The target is a HicA family toxin from a bacterial type II toxin-antitoxin system: MKLPRDLSGTEVARRLARHYGYRVTRTRGSHMTVTLTARGEDHQVTVPRHRDVRIGTLNAIIADVAAFLGLPKQAVCDTLFG

The starting nanobody, numbered sequentially along its chain, is: QVQLVESGGGSVQAGGSLRLSCAASGRTDSINDMAWFRQAPGKERENVAVISWDGGTTYYAESVKGRFTISRDNAKNTVYLQMNSLKPEDTAVYYCAAADWVAPDPYNPNEYKYWGQGTQVTVSS

Predicted complex (target, then binder):
Amino acid sequence: MKLPRDLSGTEVARRLARHYGYRVTRTRGSHMTVTLTARGEDHQVTVPRHRDVRIGTLNAIIADVAAFLGLPKQAVCDTLFG
Amino acid sequence: QVQLVESGGGSVQAGGSLRLSCAASGRTDSINDMAWFRQAPGKERENVAVISWDGGTTYYAESVKGRFTISRDNAKNTVYLQMNSLKPEDTAVYYCAAADWVAPDPYNPNEYKYWGQGTQVTVSS
């Protein structure tokens, strides 16, 4: 799985909103919480607000989203960045 | 709970430059996307430029690319629009807008919760 480097956290949040409907529900300092409600269940993901989200953090966000949605990580990656 | 105040509008001849400012006050810690929109008489409000909270992502309308630059200074809670090589077609009321979320469609005015009252820009030939 090839992930973009130097992607801003705001752009990660924007792509999650655009493709899956996650919405910022809280902003605190250098982090924001994006939330999706599906099947009567809320899923919250913490996304950094800074420019250069590290690859490890991005990978963890993708894995978390994929687990909630019941999708392979590669499918989520392709949708967000493909 | 967020107030936006535009300044810097005025009249200028074609080819000239103006710099707009938008100062935010109130609960500014929750603001994410900020944008400039404009509306000419008889036309719909249209996006001019968008900037993310960290300044790392900017979007521009095709009609202004290469001529306008959006920037922000979060220490001053202020966003700017530098407008160069102005044309009569740029004549409009310019509005500052802000969202407390990250807009999935940053060109769409419905994504923005807070609006200024606007500042007039007039470009004469």
């Amino acid at each position: 799985m090839k992930l973009p480097r130097d992607l801003s956290g705001t752009e990660v949040a924007r792509r999650l909103a655009r493709h899956y409907g996650y919405r910022v529900t809280r902003t605190r300092g250098s982090h924001m919480t994006v939330t999706l409600t599906a099947r009567g269940e809320d899923h919250q993901v913490t996304v950094p607000r800074h420019r250069d989200v590290r690859i490890g953090t991005l990978n963890a966000i993708i894995a978390d989203v994929a687990a909630f949605l019941g999708l392979p990580k590669q499918a989520v990656c392709d949708t967000l960045f493909g | 709970q967020v107030q936006l105040v535009e300044s810097g509008g005025g009249s200028v001849q074609a080819g000239g430059s103006l710099r707009l400012s938008c100062a935010a006050s109130g609960r500014t810690d929750s603001i994410n996307d900020m944008a400039w929109f404009r509306q000419a008489p008889g036309k719909e409000r249209e996006n001019v430029a968008v900037i993310s909270w960290d300044g790392g992502t900017t979007y521009y309308a095709e009609s202004v690319k290469g001529r306008f630059t959006i920037s922000r200074d979060n220490a001053k809670n202020t966003v700017y629009l530098q407008m160069n090589s102005l044309k009569p077609e740029d004549t409009a009321v310019y509005y500052c807008a802000a969202a407390d979320w990250v807009a999935p469609d940053p060109y769409n005015p419905n994504e923005y919760k807070y609006w200024g009252q606007g500042t007039q820009v007039t470009v004469s030939s």

All structures here are computer models, and every effect on binding is predicted from them rather than measured.

What happens when the nanobody takes N32M in CDR1 together with S52I and T57E in CDR2? Predicted affinity is lower. In the parent sequence, N32 hydrogen-bonds to the target's T27 and R49, S52 rests against its T10, and T57 grazes its S8 and E11. The variant has no reliable modelled pose. Losing a polar amide, crowding T10 and bringing an acid near E11 are all plausible costs, but this round cannot separate them.

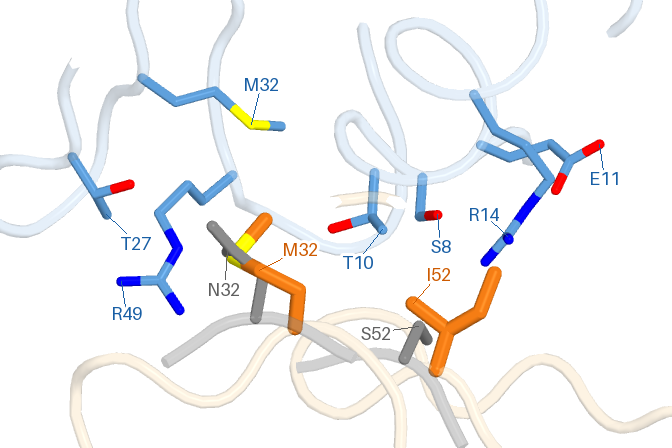
N32M and S52I near target residues T10, T27 and R49, with old side chains in gray, new ones in orange and the target's residues in blue. Only one of the repeated predictions is pictured each time, with dashes for its possible hydrogen bonds; only those that persist from model to model count as bonds in the text.

What does S30N in CDR1 do? Predicted affinity is essentially unchanged. Serine only brushes the target's T27, and asparagine does the same, so one small polar residue seems as good as the other here. The parent sequence stays.

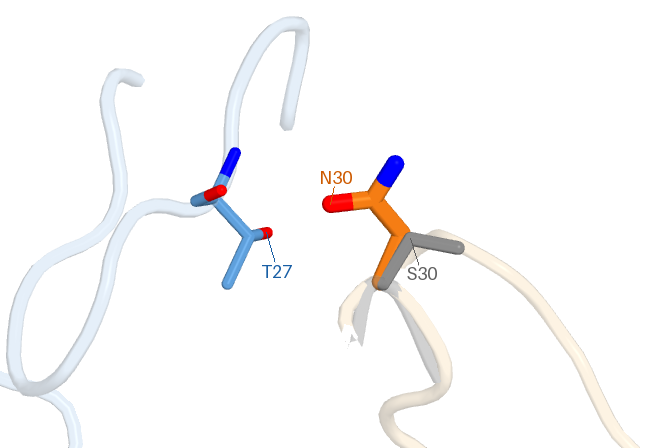
S30N beside the target's T27.

How does W53F in CDR2 fare? It gives higher predicted affinity and becomes part of the parent sequence. Like tryptophan, phenylalanine lies against the target's R49, and aromatic rings are good partners for arginine's flat, charged tip. Elsewhere, the binder's D54 gains a hydrogen bond to the target's T10, while its W101 loses its packing against R23. The smaller ring may let CDR2 settle more closely.

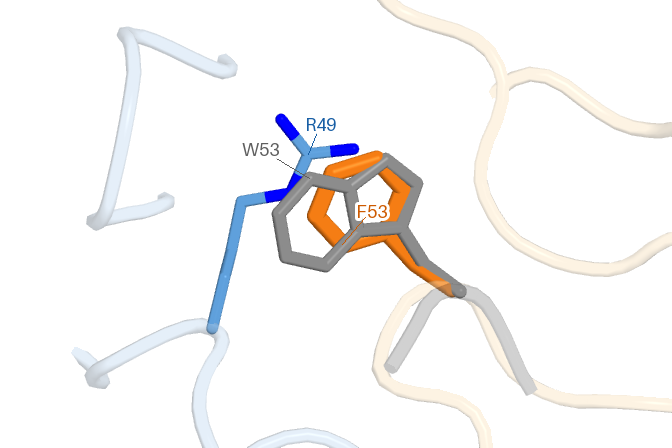
W53F beside the target's R49.

What does S30N do with F53 in place? Once more, predicted affinity holds about level, and the edit is not kept. Either side chain just skims the target's T27. The binder's N32 loses its hydrogen bond to T27, apparently at little cost.

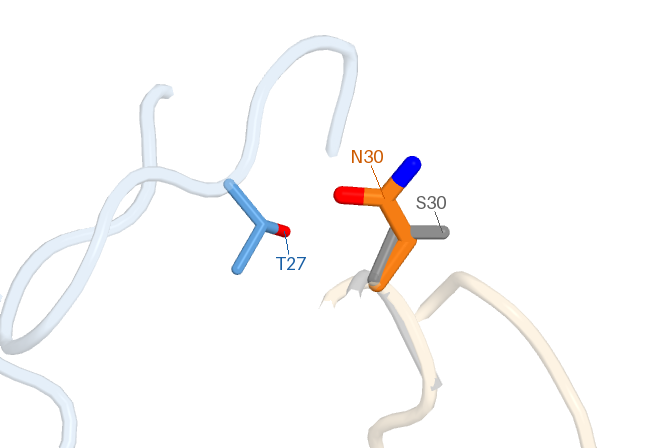
S30N and the target's T27.

What comes of T57K and Y59D in CDR2, combined with V102F and P104Y in CDR3? Predicted affinity drops. In the parent sequence, T57 is marginal, but Y59 hydrogen-bonds to the target's E11 and R14, V102 nestles among its T10, A13, R14 and V24, and P104 sits against its A17, R18 and R23. The variant cannot be placed with confidence. Large rings may not fit these CDR3 sites, though any of the edits could contribute.

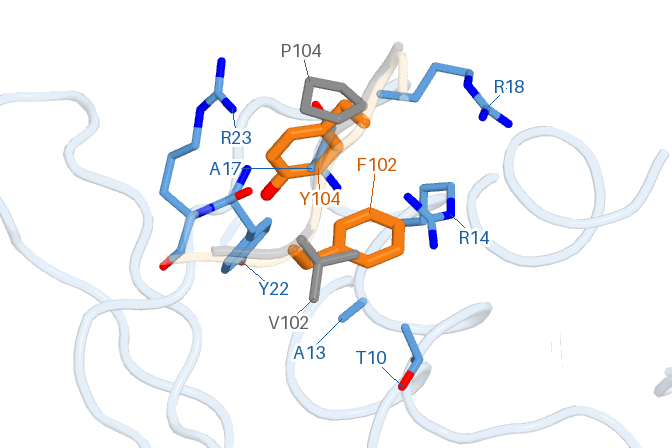
P104Y and V102F laid onto the earlier design's pose, near target residues T10, A13, R14, A17 and R18.

How about N32S, D54Y, Y59N and W101V, spread over all three loops? The result is much lower predicted affinity, with no dependable pose. The edits replace side chains that hydrogen-bond to the target: N32 to T27 and R49, D54 to T10, and Y59 to E11 and R14. W101 makes only slight contact with the target's V24. Disturbing so much polar pairing is a likely cause, with no single edit identifiable.

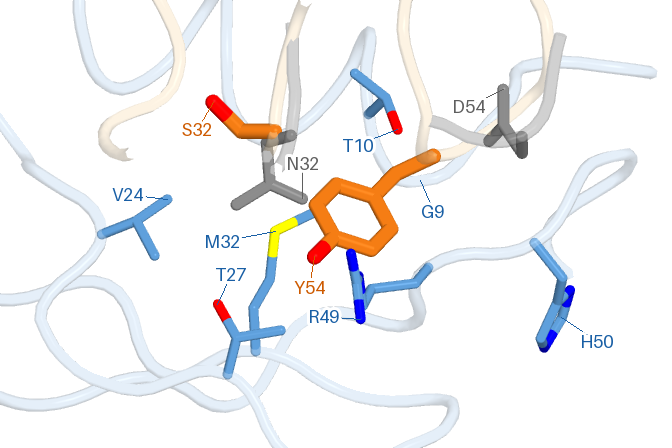
D54Y and N32S laid onto the earlier design's pose, near target residues T10, T27, R49 and H50.

What is the effect of S52L alone? Predicted affinity falls sharply. Serine sits directly against the target's T10, and with leucine the model finds no convincing arrangement. There is probably too little room for a bulky hydrophobic group, which would also fit the earlier result for the set containing S52I.

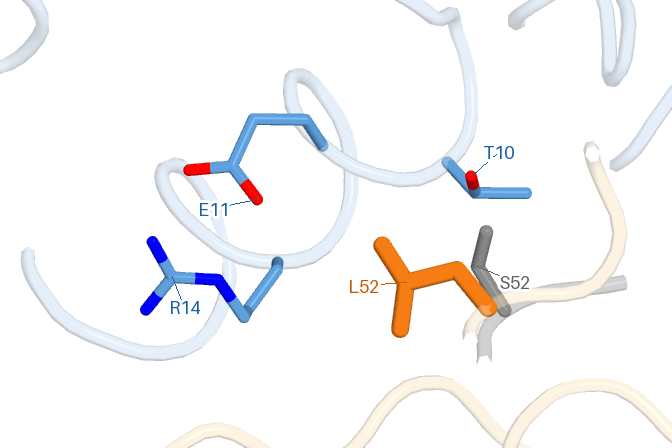
S52L near the target's T10, E11 and R14.

Where does G56L in CDR2 lead? To lower predicted affinity. Glycine hardly reaches the target's R51, whereas leucine packs against it. However, the binder's D54 loses its hydrogen bond to the target's T10 and its packing against H50, and N32 loses its bond to T27. The added bulk may shift the loop enough to outweigh the new contact.

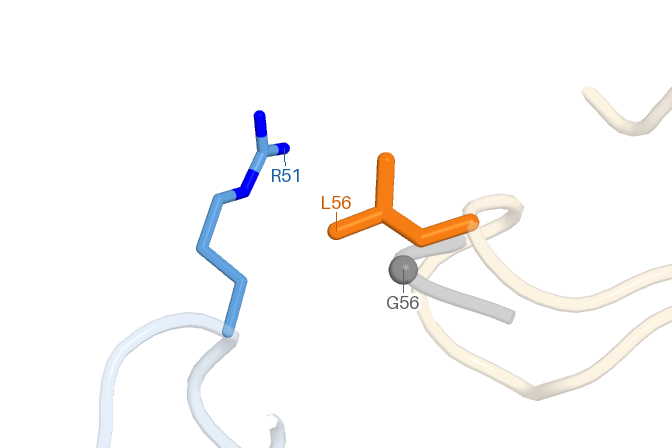
G56L beside the target's R51.

How does the design respond to P104Q in CDR3? Predicted affinity is far lower. Proline packs against the target's A17, R18 and R23, and its backbone hydrogen-bonds to R18. Glutamine leaves no trustworthy pose. Because proline's ring restricts the backbone, it probably both supplies a compact surface and holds the loop in shape against this target helix.

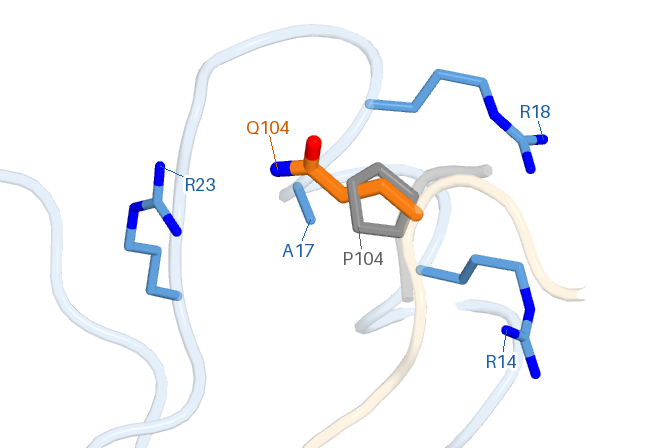
P104Q near the target's R14, A17, R18 and R23.

What follows from I31R, D54L and P104S together? A large drop in predicted affinity, and a pose too uncertain to read. In the parent sequence, I31's backbone hydrogen-bonds to the target's R49, while D54 bonds to T10 and lies against H50 and R51. Adding an arginine and removing an acid should suit this positively charged patch poorly. The proline facing R18 is gone too, so the cause remains open.

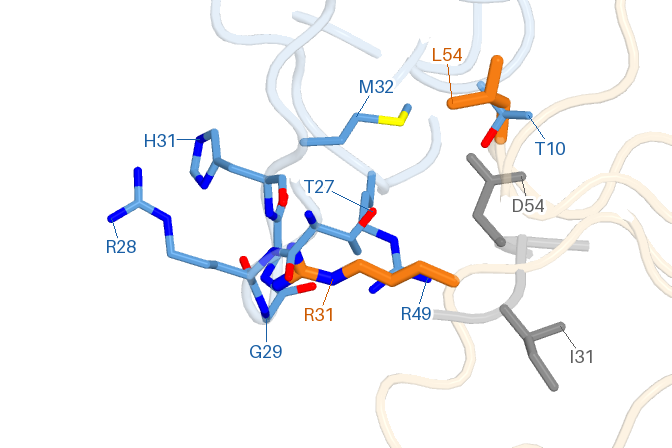
D54L and I31R laid onto the earlier design's pose, near target residues T10, T27 and R49.

And what of I31W, F53D and P104Y? Here predicted affinity is much lower, with no reliable pose. The edits enlarge the residue whose backbone bonds to the target's R49, remove the ring lying against R49, and replace the proline beside A17 and R18. Aspartate could in principle pair with arginine, but no benefit is apparent in this combination.

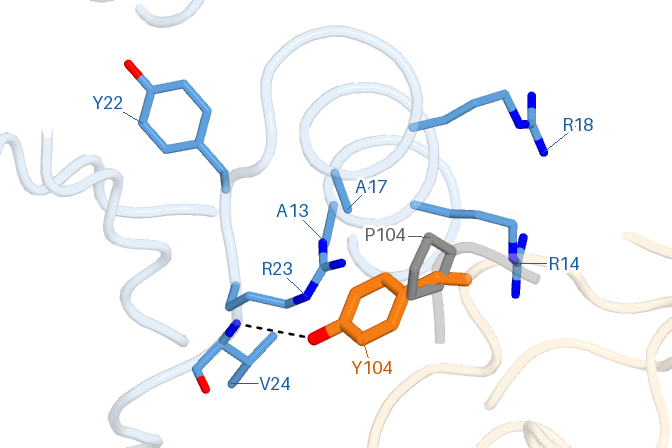
P104Y near the target's A17, R18 and R23.

What difference does G56V make? Very little: predicted affinity is about the same, and the parent sequence stays. Valine packs against the target's R51, which glycine scarcely reaches, while the binder's D54 gives up its bond to T10 and its packing against H50. Gain and loss may cancel. Leucine makes much the same trade, so the contacts do not clearly explain why the two differ.

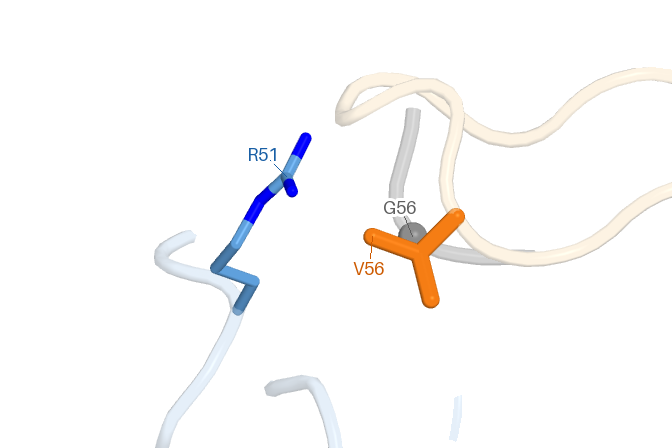
G56V beside the target's R51.

How do S30N, T57S, V102I and N108S perform as a set? Predicted affinity is much higher, and all four enter the parent sequence. Where T57 only grazed the surface, S57 packs against the target's E11 and hydrogen-bonds to E11 and R14, bonds that the binder's Y59 now gives up. I102 keeps valine's contacts, and its extra carbon extends the packing to the target's M32. The binder's S52 gains a hydrogen bond to T10, and D54 gains bonds to the backbone of the target's G9 and T10.

N30 only brushes the target's T27 and R49, and position 108 has no steady contact before or after. Since S30N was neutral alone, T57S and V102I are the likeliest contributors, although neither is tested separately.

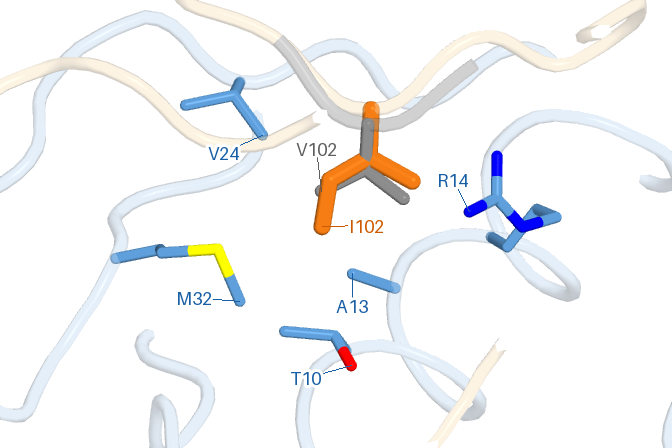
V102I among the target's T10, A13, R14, V24 and M32.

What happens with D100V in CDR3? Predicted affinity is far lower, and no confident placement emerges. Aspartate makes only glancing contact with the target's V24 and T27, so the contacts do not account for a loss this large.

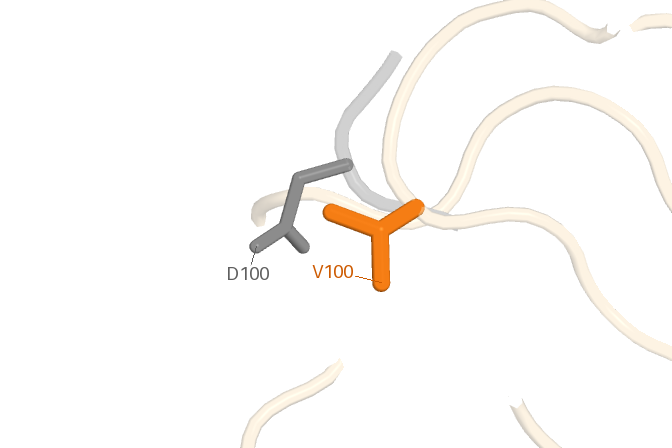
D100V, with no target residue close enough to be drawn.

What if D100V comes with D105Y and K113N? Predicted affinity rises, and all three edits are carried forward. V100 skims the target's V24 and T27 just as aspartate did, and position 113 has no lasting contact either way. Y105 packs against the target's R18, where D105 had no steady partner. That ring-to-arginine pairing may help, but it is not isolated. Evidently the effect of D100V depends on the edits around it.

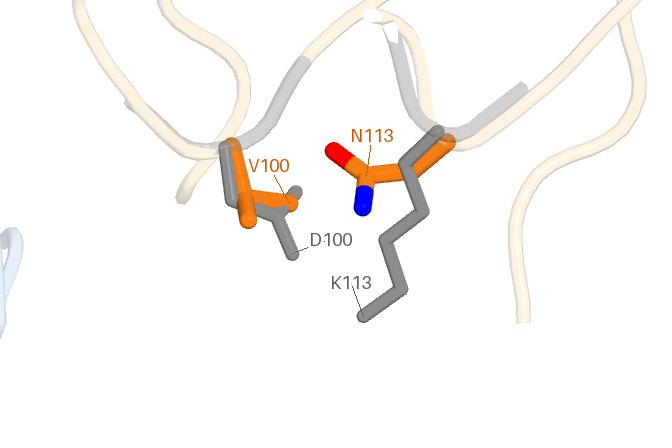
D100V and K113N, with no target residue close enough to be drawn.

What results from S52I, G55V, V100D and P104A? Predicted affinity falls a long way, leaving no credible pose. S52 loses the hydroxyl suited to bonding with the target's T10, valine replaces a glycine whose backbone bonds to R51, and the proline against A17 and R18 disappears. V100D restores an earlier residue at the fringe. The losses at 52 and 104 echo the single edits there, though this round cannot apportion the effect.

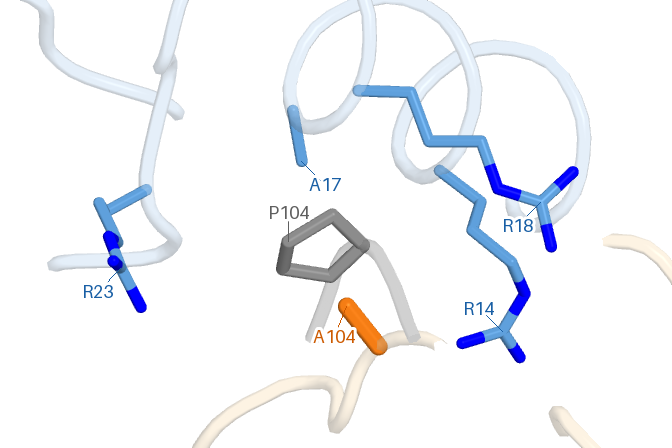
P104A laid onto the earlier design's pose, near the target's R14, A17, R18 and R23.

The best design overall carries S30N, W53F, T57S, D100V, V102I, D105Y, N108S and K113N. It has a confidently modelled interface and much higher predicted affinity than the start: QVQLVESGGGSVQAGGSLRLSCAASGRTDNINDMAWFRQAPGKERENVAVISFDGGSTYYAESVKGRFTISRDNAKNTVYLQMNSLKPEDTAVYYCAAAVWIAPYPYSPNEYNYWGQGTQVTVSS

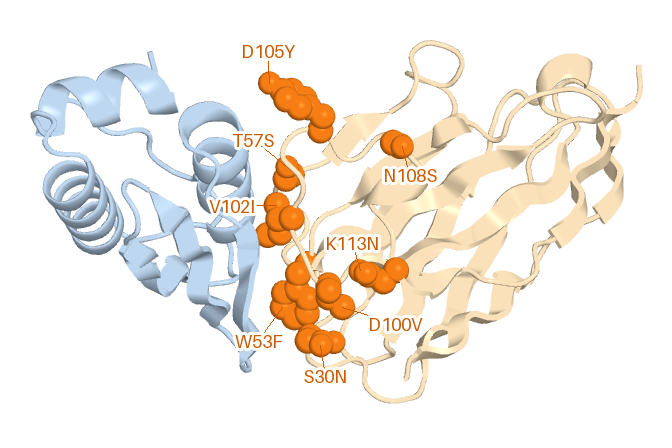
The whole final complex, with the target in pale blue, the binder in pale orange and the side chains that differ from the start as orange spheres.

For this arginine-rich surface, the predictions favor aromatic rings, acids and backbone hydrogen bonds. Around the target's R49, the binder uses phenylalanine at 53, an amide at 32 and the backbones of D29 and I31. Its D33 forms a salt bridge with the target's R14. In CDR2, small polar residues suit the start of the target's helix: S52 bonds to T10, S57 to E11 and R14, and D54 to S8, T10 and the nearby backbone, while G55's backbone engages R51. In CDR3, the favored pattern is a medium-sized branched hydrophobe at 102 for the patch around the target's A13, V24 and M32, proline at 104 against A17 and R18, and possibly tyrosine at 105 beside R18.

The predictions argue against bulk at binder position 52, leucine at 56, replacing P104, and D100V on its own. Sets of edits that remove N32 or D54 also fare poorly, though the evidence there is less direct.